Interviewer: The starting design is an 80-residue minibinder: MPRELLKRRVIRARYKDDPRRSAEQIIEYYDDGTARIIIRRVDADGREYEYVYDDIPRNSPLLRALSNAGILQIYALRRR

Its target is a carboxypeptidase regulatory-like domain-containing protein from Planctomycetaceae, possibly just one domain of it: MFIRKNLVFVLMTLCGLSIGCSQSDTEPAFFADLVIVNGKVTIDGNPVSGATVNFIPADLSQSGGIGTGVTVITGDYDLITPQPGSLESQPKGIVPGSYKVTITKLQMPDGSPVPEGTDDAMAMAMNAREAIPEKYSDPEKTELLVEVDHTSPFVQNFELKRE

A model of the two together, with the target as the first chain:
């Protein structure tokens, strides 16, 4: 969504940044705080496949950051909290707290899926458009608010309406 | 065999509340069908951070989700 505003056009070459391995900061130890989150997304009762679900902390100073997941063909999703490393090493779940939720699914003008390996900026340049209403897909307009607590796997379903 | 880079995309921003702080996201696509996402940040005191998300299958639905989550983090920090 943010990329759709052409912010990619601003390039600053940051010379001197080491690709070197040494990150000298302390990563937050939030792994002990993670709660498993899963659920199902439907729109007008129909499963939404291939949608990105983002849990955006209301207070971004919290450890953990954004939780993300993608719905499968049945509309089911589960969240990871993205961390450095390979995809298989990503921790499941999110830190308990207050979240704004966005659900996005870009589609090509003919309704087909965006080609594999295409980031949002490329998709928007190919005239892909957001298929999910802005009241769920725009981080500034989303009405989806979730309070994630510490207990059991947290199940969060989203029953969306096109209106 | 070393994988070869096919394509690189870069997004950069400076924080409006403190322009000494900056962030960038780099997405690299490789010939073995994988991608890498790199987040680089610079704090107000000049301290640099680099976070690498590697070995992402290019056809994985999570490639776009991880890229999107990284962009949302950059935008959220800019707006705060």
């Amino acid at each position: 969504m943010f990329i759709r505003k052409n912010l990619v056009f601003v390039l600053m070459t940051l010379c001197g940044l080491s690709i070197g391995c040494s990150q000298s900061d302390t990563e937050p130890a939030f792994f002990a705080d993670l709660v498993i989150v899963n659920g199902k997304v439907t729109i007008d009762g129909n499963p939404v496949s291939g949608a990105t679900v983002n849990f955006i902390p209301a207070d971004l100073s919290q450890s953990g950051g954004i939780g993300t997941g993608v719905t499968v063909i049945t509309g089911d999703y589960d969240l990871i909290t993205p961390q450095p490393g390979s995809l298989e090493s990503q921790p499941k779940g999110i830190v308990p707290g207050s979240y704004k939720v966005t659900i996005t699914k870009l589609q090509m003008p003919d309704g087909s899926p965006v080609p594999e390996g295409t980031d949002d900026a490329m998709a928007m340049a190919m005239n892909a458009r957001e298929a999910i209403p802005e009241k769920y897909s725009d981080p500034e307009k989303t009405e989806l608010l979730v309070e994630v607590d510490h207990t059991s796997p947290f199940v969060q379903n989203f029953e969306l309406k096109r209106e | 065999m070393p994988r070869e880079l096919l394509k690189r995309r870069v997004i950069r921003a400076r924080y409006k509340d403190d322009p000494r702080r900056s962030a960038e996201q780099i997405i690299e696509y490789y010939d073995d069908g994988t991608a890498r996402i790199i987040i680089r940040r610079v704090d107000a005191d000049g301290r640099e951070y680099e976070y690498v998300y590697d070995d992402i299958p290019r056809n994985s639905p999570l490639l776009r989700a991880l890229s999107n989550a990284g962009i949302l983090q950059i935008y959220a920090l800019r707006r705060r």

How does the binder sit?

Designer: All structures and outcomes here are computed predictions, with no experiment behind them. The binder's helix lies across a target sheet, with L72 against target N54, I56 and P139, while R64 and N68 reach target D120. Its first two strands meet target D119 and M122, and its fourth strand runs along the target loop around G85.

Interviewer: Take that as the reference. True or false: with V52I+L66F, the binder no longer binds as well.

Designer: True, it is predicted to bind far less well. In the reference, V52 bonds to target G85 through the backbone and helix residue L66 rests on target P82. This design has no reliable pose. Phenylalanine may be too bulky beside that proline.

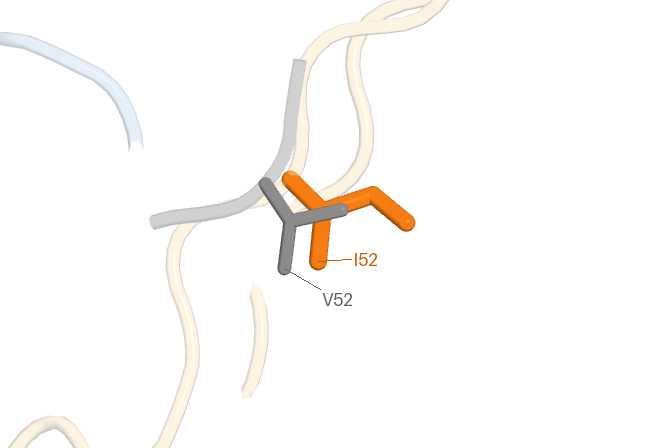
V52I, with the old side chain gray and the new one orange; target residues, blue in other close-ups, are too distant to be drawn. Each close-up shows one of several predicted models, with close polar atoms joined by dashes; the text goes by what most predictions agree on, which may be fewer bonds.

Interviewer: Does R9N+R14Q+A76H reduce affinity?

Designer: No, predicted affinity seems steady. On the first strand, N9 trades a salt bridge with target D119 for a hydrogen bond, and position 14 stays unengaged. On the helix, H76 gains hydrogen bonds to target K100 and E140, while R79 leaves E140 as the pose shifts. Gains and losses may cancel.

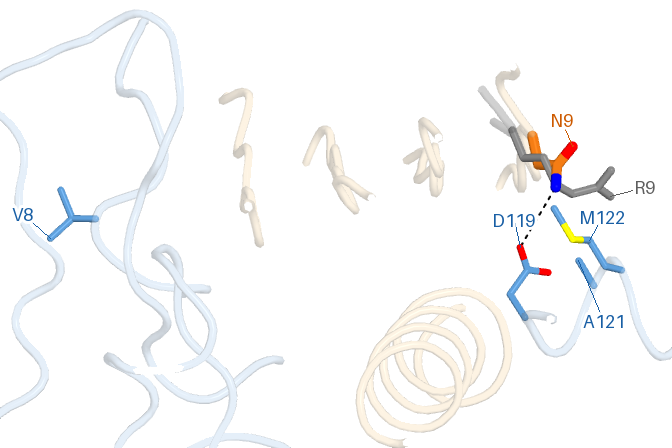
R9N with target V8, D119, A121 and M122.

Interviewer: Were the binder to carry I71L+L72F, how would it fare?

Designer: Likely worse than the reference, and with no dependable modelled pose. I71 has no lasting target contact, whereas L72 nestles against target N54, I56 and P139. A rigid ring may fit that patch poorly, though I71L could also contribute.

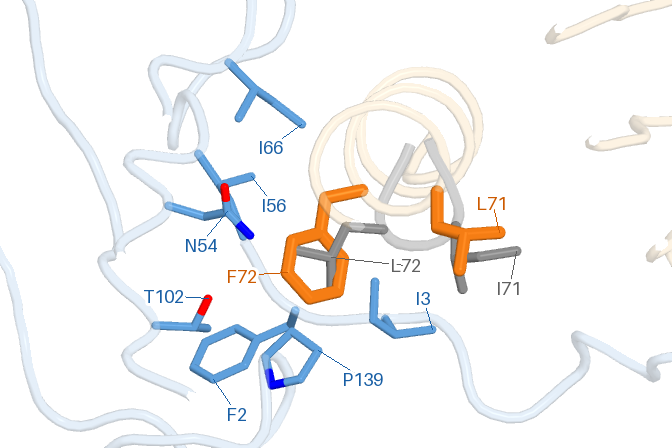
L72F and I71L near target N54, I56 and P139.

Interviewer: Should I prioritize P57W+A69E when choosing binders to make?

Designer: No, predicted binding falls sharply, and the placement becomes uncertain. Loop residue P57 only grazes target L87, while helix residue A69 sits against target T68. Glutamate may crowd that spot, or losing proline may loosen the loop.

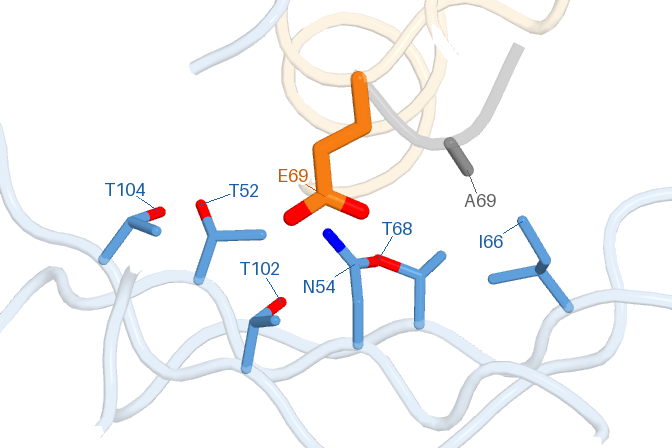
A69E laid onto the reference pose, near target T52, N54, I66 and T68.

Interviewer: True or false: R9N+R14I+L62Y binds less well than the reference.

Designer: False; it is expected to bind about as well. In a shifted pose, N9 again replaces the salt bridge to target D119 with a hydrogen bond, and I14 just brushes target V10. On the helix, Y62 keeps leucine's contact with target L87 and adds V70 and I80, without a net gain for the design.

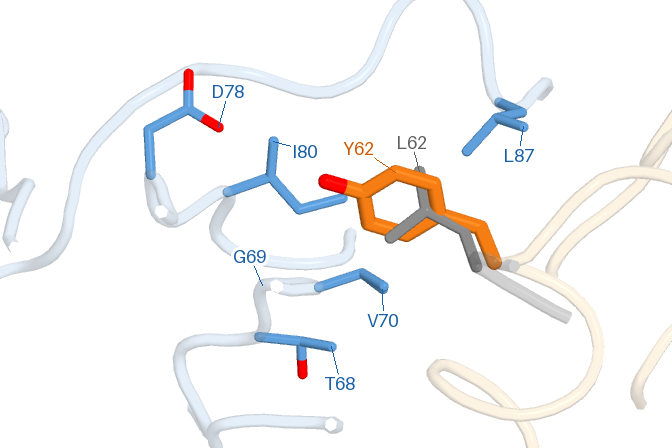
L62Y with target V70, I80 and L87.

Interviewer: Does R58S+L62F lower affinity?

Designer: Yes, modelled affinity seems to decrease. Loop residue S58 keeps the backbone hydrogen bond to target G117 but loses arginine's packing there. F62 touches target V70 as well as L87. The pose also moves, and these contacts don't settle the cause.

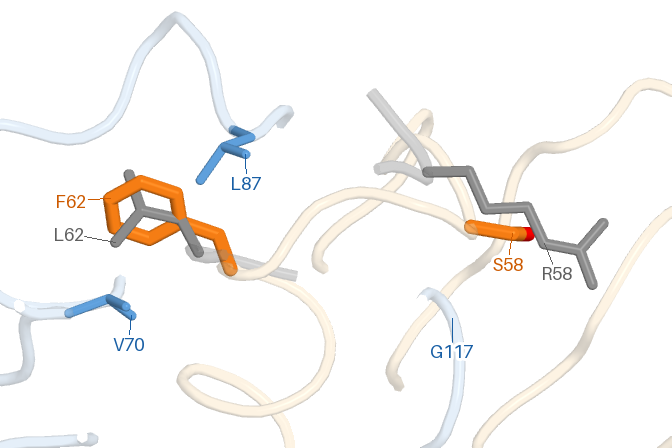
L62F and R58S with target V70, L87 and G117.

Interviewer: How would a binder with V10L+N68P+Q73R fare?

Designer: Far worse than the reference, by prediction, with no trustworthy pose. V10 has no stable target contact, but on the helix N68 hydrogen-bonds to target N54 and D120, and Q73 meets target I66. Proline cannot make those bonds and tends to break helices, so it is my main suspect.

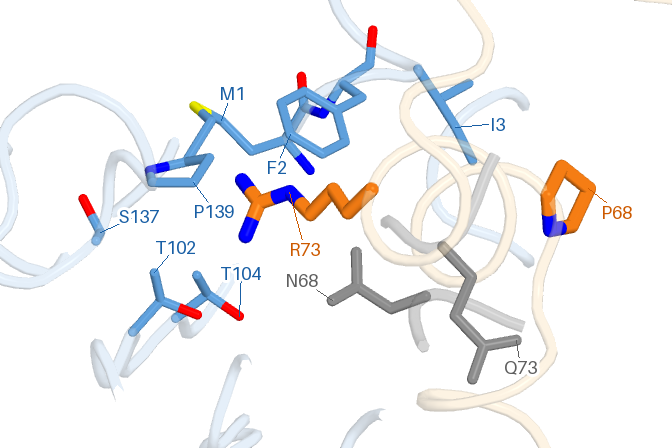
Q73R and N68P laid onto the reference pose, near target T102, T104 and P139.

Interviewer: Should I prioritize R64N+R79N?

Designer: No, computed binding falls, and no clear pose emerges. Helix residue R64 forms a salt bridge with target D120, bonds to the T118 backbone and lies against V114. Binder R79 touches target E140. Short, neutral asparagines probably suit these acidic surroundings less well.

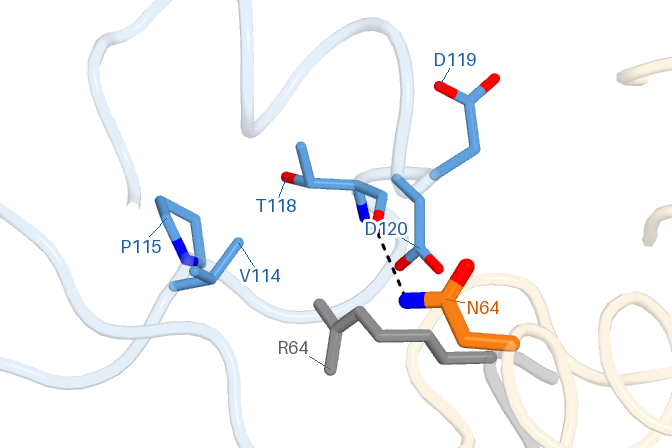
R64N with target V114, T118 and D120.

Interviewer: True or false: with R9T+N68Q, the binder falls short of the reference.

Designer: False; it is predicted to bind better and becomes the reference. T9 gives up the salt bridge but hydrogen-bonds to target D119 and packs against it and M122. The longer Q68 keeps the bond to target N54 and reaches T52 and T104, though the D120 bond is absent in this pose. As the binder shifts, I11 meets target A121, R58 loses its bond to target G117, and R79 leaves target E140. Neither substitution can take sole credit.

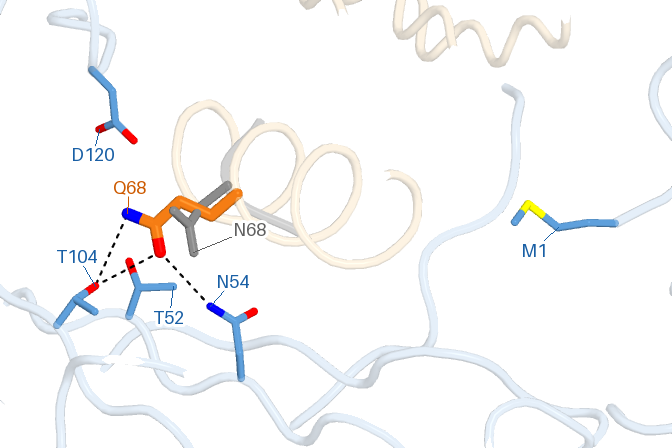
N68Q with target T52, N54, T104 and D120.

Interviewer: Does adding R41K+Y53G reduce affinity?

Designer: Yes, predicted affinity drops steeply, leaving the pose unresolved. R41, on the third strand, makes no steady contact, but Y53 on the fourth covers target P82, Q83 and P84. Glycine removes a ring well suited to prolines and may also destabilize the strand.

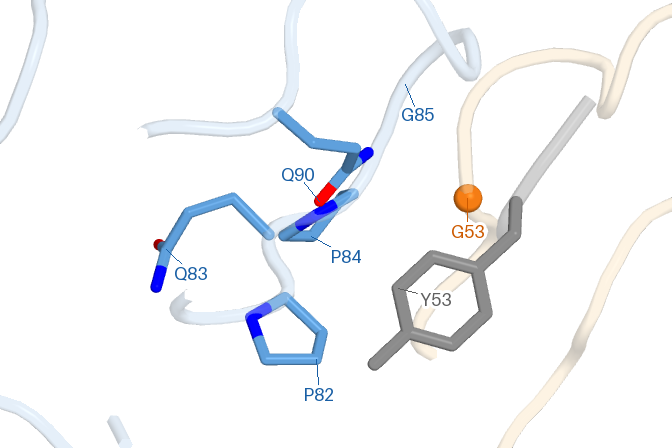
Y53G laid onto the reference pose, beside target P82, Q83 and P84.

Interviewer: Were the binder to carry E48D+Y51F+A69K, how would it compare?

Designer: Likely far worse than the reference, with no convincing modelled pose. On the fourth strand, E48 now has no steady contact and Y51 only skims target M1 and P84. A69 lies against target T68, so I suspect that a long, charged side chain again doesn't fit there.

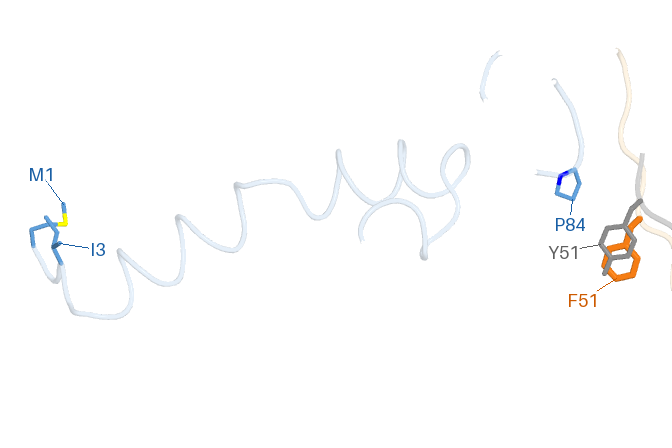
Y51F with target M1, I3 and P84.

Interviewer: Should I put I27V+R58L high on my list?

Designer: Yes, predicted binding rises, and this becomes the reference. On the second strand, V27 keeps isoleucine's contact with target D119. Where R58 hardly reaches target G117, L58 packs against it and restores the backbone bond. Binder Y29, L62 and R64 also gain contacts, with the target's D119 backbone, I80 and D120 respectively, suggesting a closer fit overall.

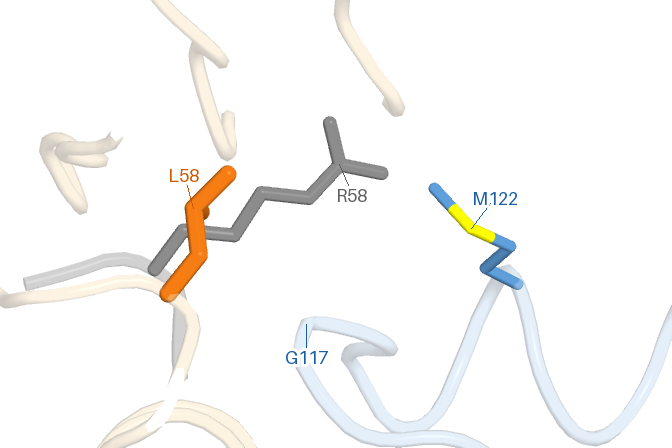
R58L with target G117 and M122.

Interviewer: True or false: I56S+L58N weakens binding relative to that reference.

Designer: True, modelled binding is far weaker, and the binder has no assured position. I56 lightly touches target L87, and L58 sits on target G117. Replacing both hydrophobic side chains with polar ones may unsettle the loop that presents the backbone bond.

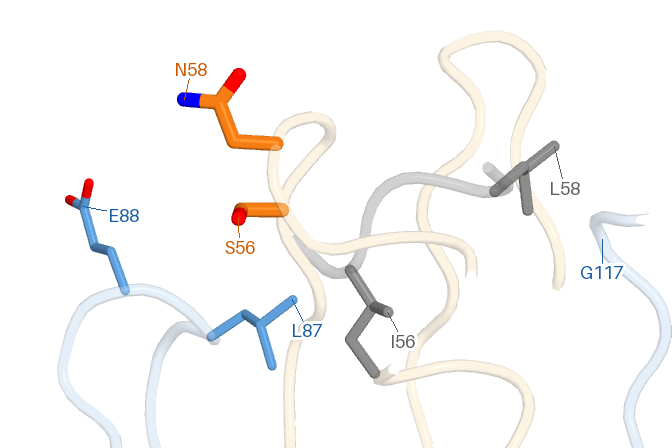
L58N and I56S laid onto the reference pose, near target L87, E88 and G117.

Interviewer: Does Y29F+Q68P cost affinity?

Designer: Yes, a great deal in the prediction, which gives no reliable pose. Y29 hydrogen-bonds to target D119, and phenylalanine lacks its hydroxyl. In the current reference, Q68 bonds to target N54, T104 and D120. Proline forfeits those bonds and may distort the helix, so either substitution could be responsible.

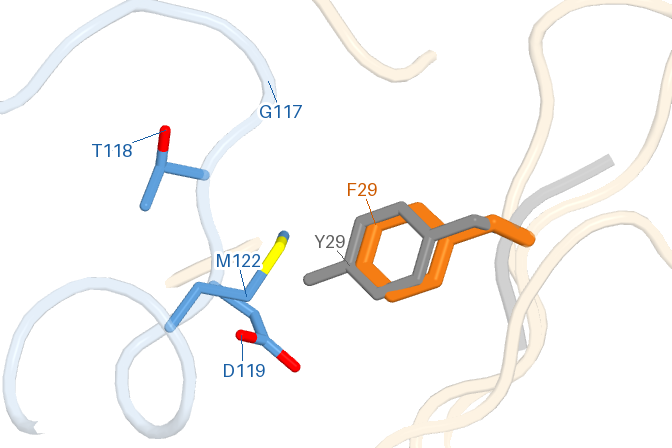
Y29F with target D119 and M122.

Interviewer: How would V52I+L66I+A76M fare?

Designer: Likely better, according to the prediction, so all three carry forward into the reference. I52 keeps the backbone bond to target G85. Binder I66 adds target I80 to its P82 contact, and M76 packs against target L60, which alanine scarcely reaches. In the shifted pose, the A65 backbone bonds to target T68. Better hydrophobic packing plausibly helps, and the presence of V52I here points to L66F as the earlier problem.

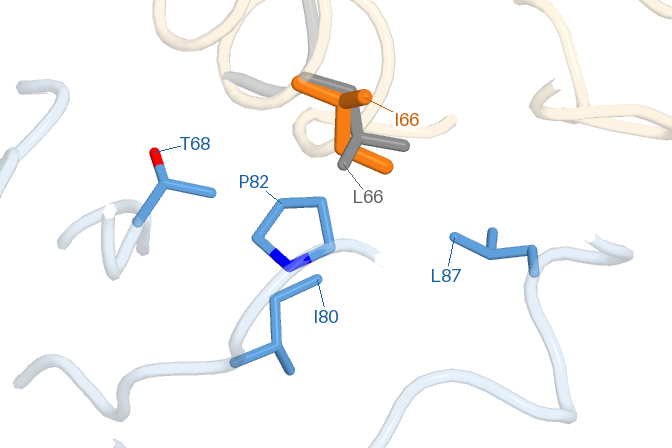
L66I, with the old binder laid onto the new pose, near target T68, I80, P82 and L87.

Interviewer: Should I prioritize E48I+Y49R+Q68K?

Designer: No, expected binding falls. The pose moves, and positions 48 and 49 lose their faint contacts around target D25. K68 gains a salt bridge with target D120 but drops glutamine's hydrogen bonds to target N54 and T104. This site may prefer an amide, which both donates and accepts hydrogen bonds.

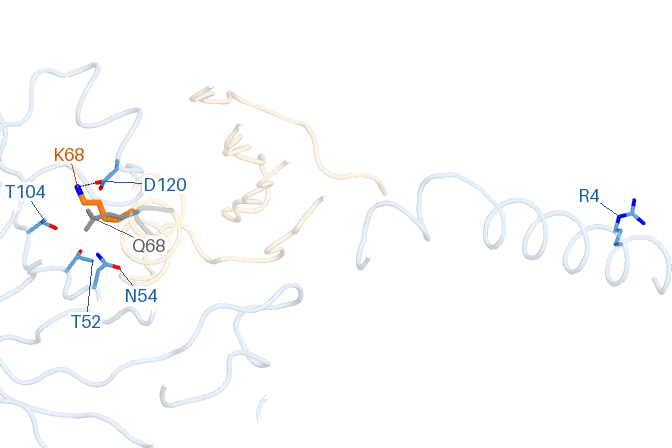
Q68K with target T52, N54, T104 and D120.

Interviewer: True or false: with Y15F+L62Y, the binder no longer matches the reference.

Designer: False; it is predicted to bind about as well, and the reference stays. Loop position 15 remains unengaged, and Y62 touches target I80 and L87 just as leucine does. With a shift in pose, R64 gains contact with target D119, while A65 leaves target T68 and A69 leaves target I66.

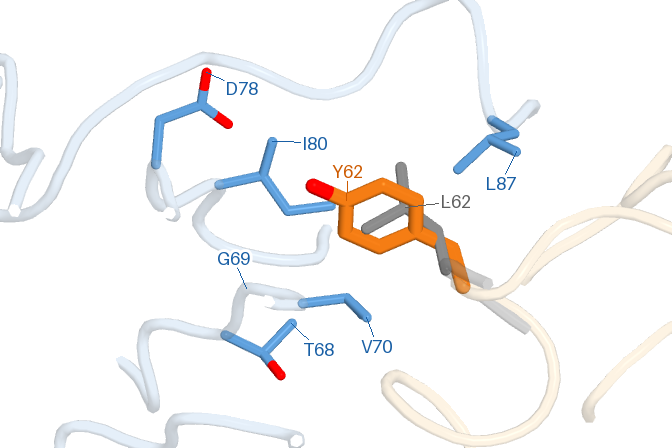
L62Y near target V70, I80 and L87.

Interviewer: Does E48H+I66T reduce affinity?

Designer: Yes, computed affinity seems to decrease. Position 48 merely swaps a glancing contact with target D25 for one with S18. Binder T66 keeps target P82 and picks up L87 but loses I80. A smaller, polar side chain probably fills this hydrophobic patch less well.

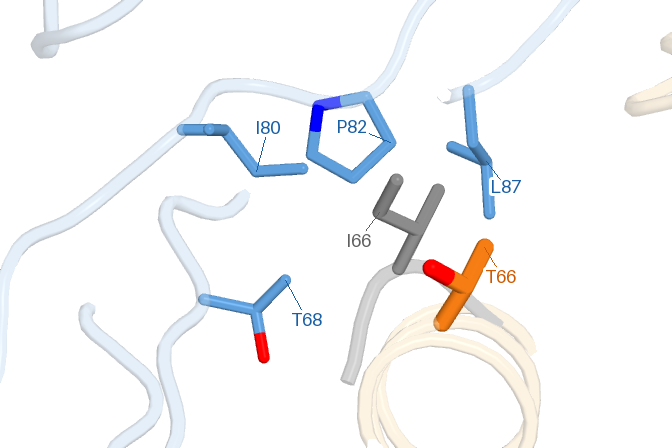
I66T with target T68, I80, P82 and L87.

Interviewer: Which design comes out best overall?

Designer: The one carrying R9T+I27V+V52I+R58L+L66I+N68Q+A76M, predicted to bind far better than the start, with a confidently modelled interface: MPRELLKRTVIRARYKDDPRRSAEQIVEYYDDGTARIIIRRVDADGREYEYIYDDIPLNSPLLRAISQAGILQIYMLRRR

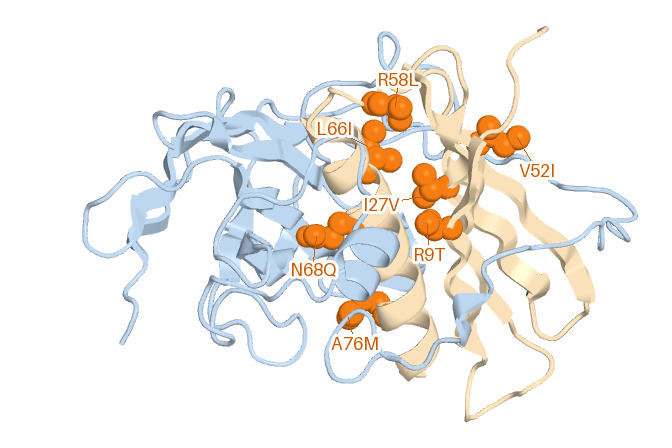
The final complex, with the target pale blue, the binder pale orange and side chains that differ from the start as orange spheres.

Interviewer: What does this target want from a binder?

Designer: The predictions favor polar partners for the target's acidic pair: T9 and Y29 for D119, and R64 and Q68 for D120, with that glutamine also bonding to target N54 and T104. Along the helix they favor aliphatic packing, with binder I66 on target I80 and P82, L72 on target I56 and P139, and M76 on target L60. Position 69 seems best kept small, while 62 accepts leucine or tyrosine. Keep the Y53 ring against the target's prolines, and the backbone bonds from I52 and D54 to target G85 and from L58 to target G117.

The predictions argue against proline or lysine at binder position 68, charge at 69, glycine at 53, phenylalanine at 66 or 72, and short polar residues at 58, 64 or 66. Because the substitutions come in groups, each of these preferences remains an inference.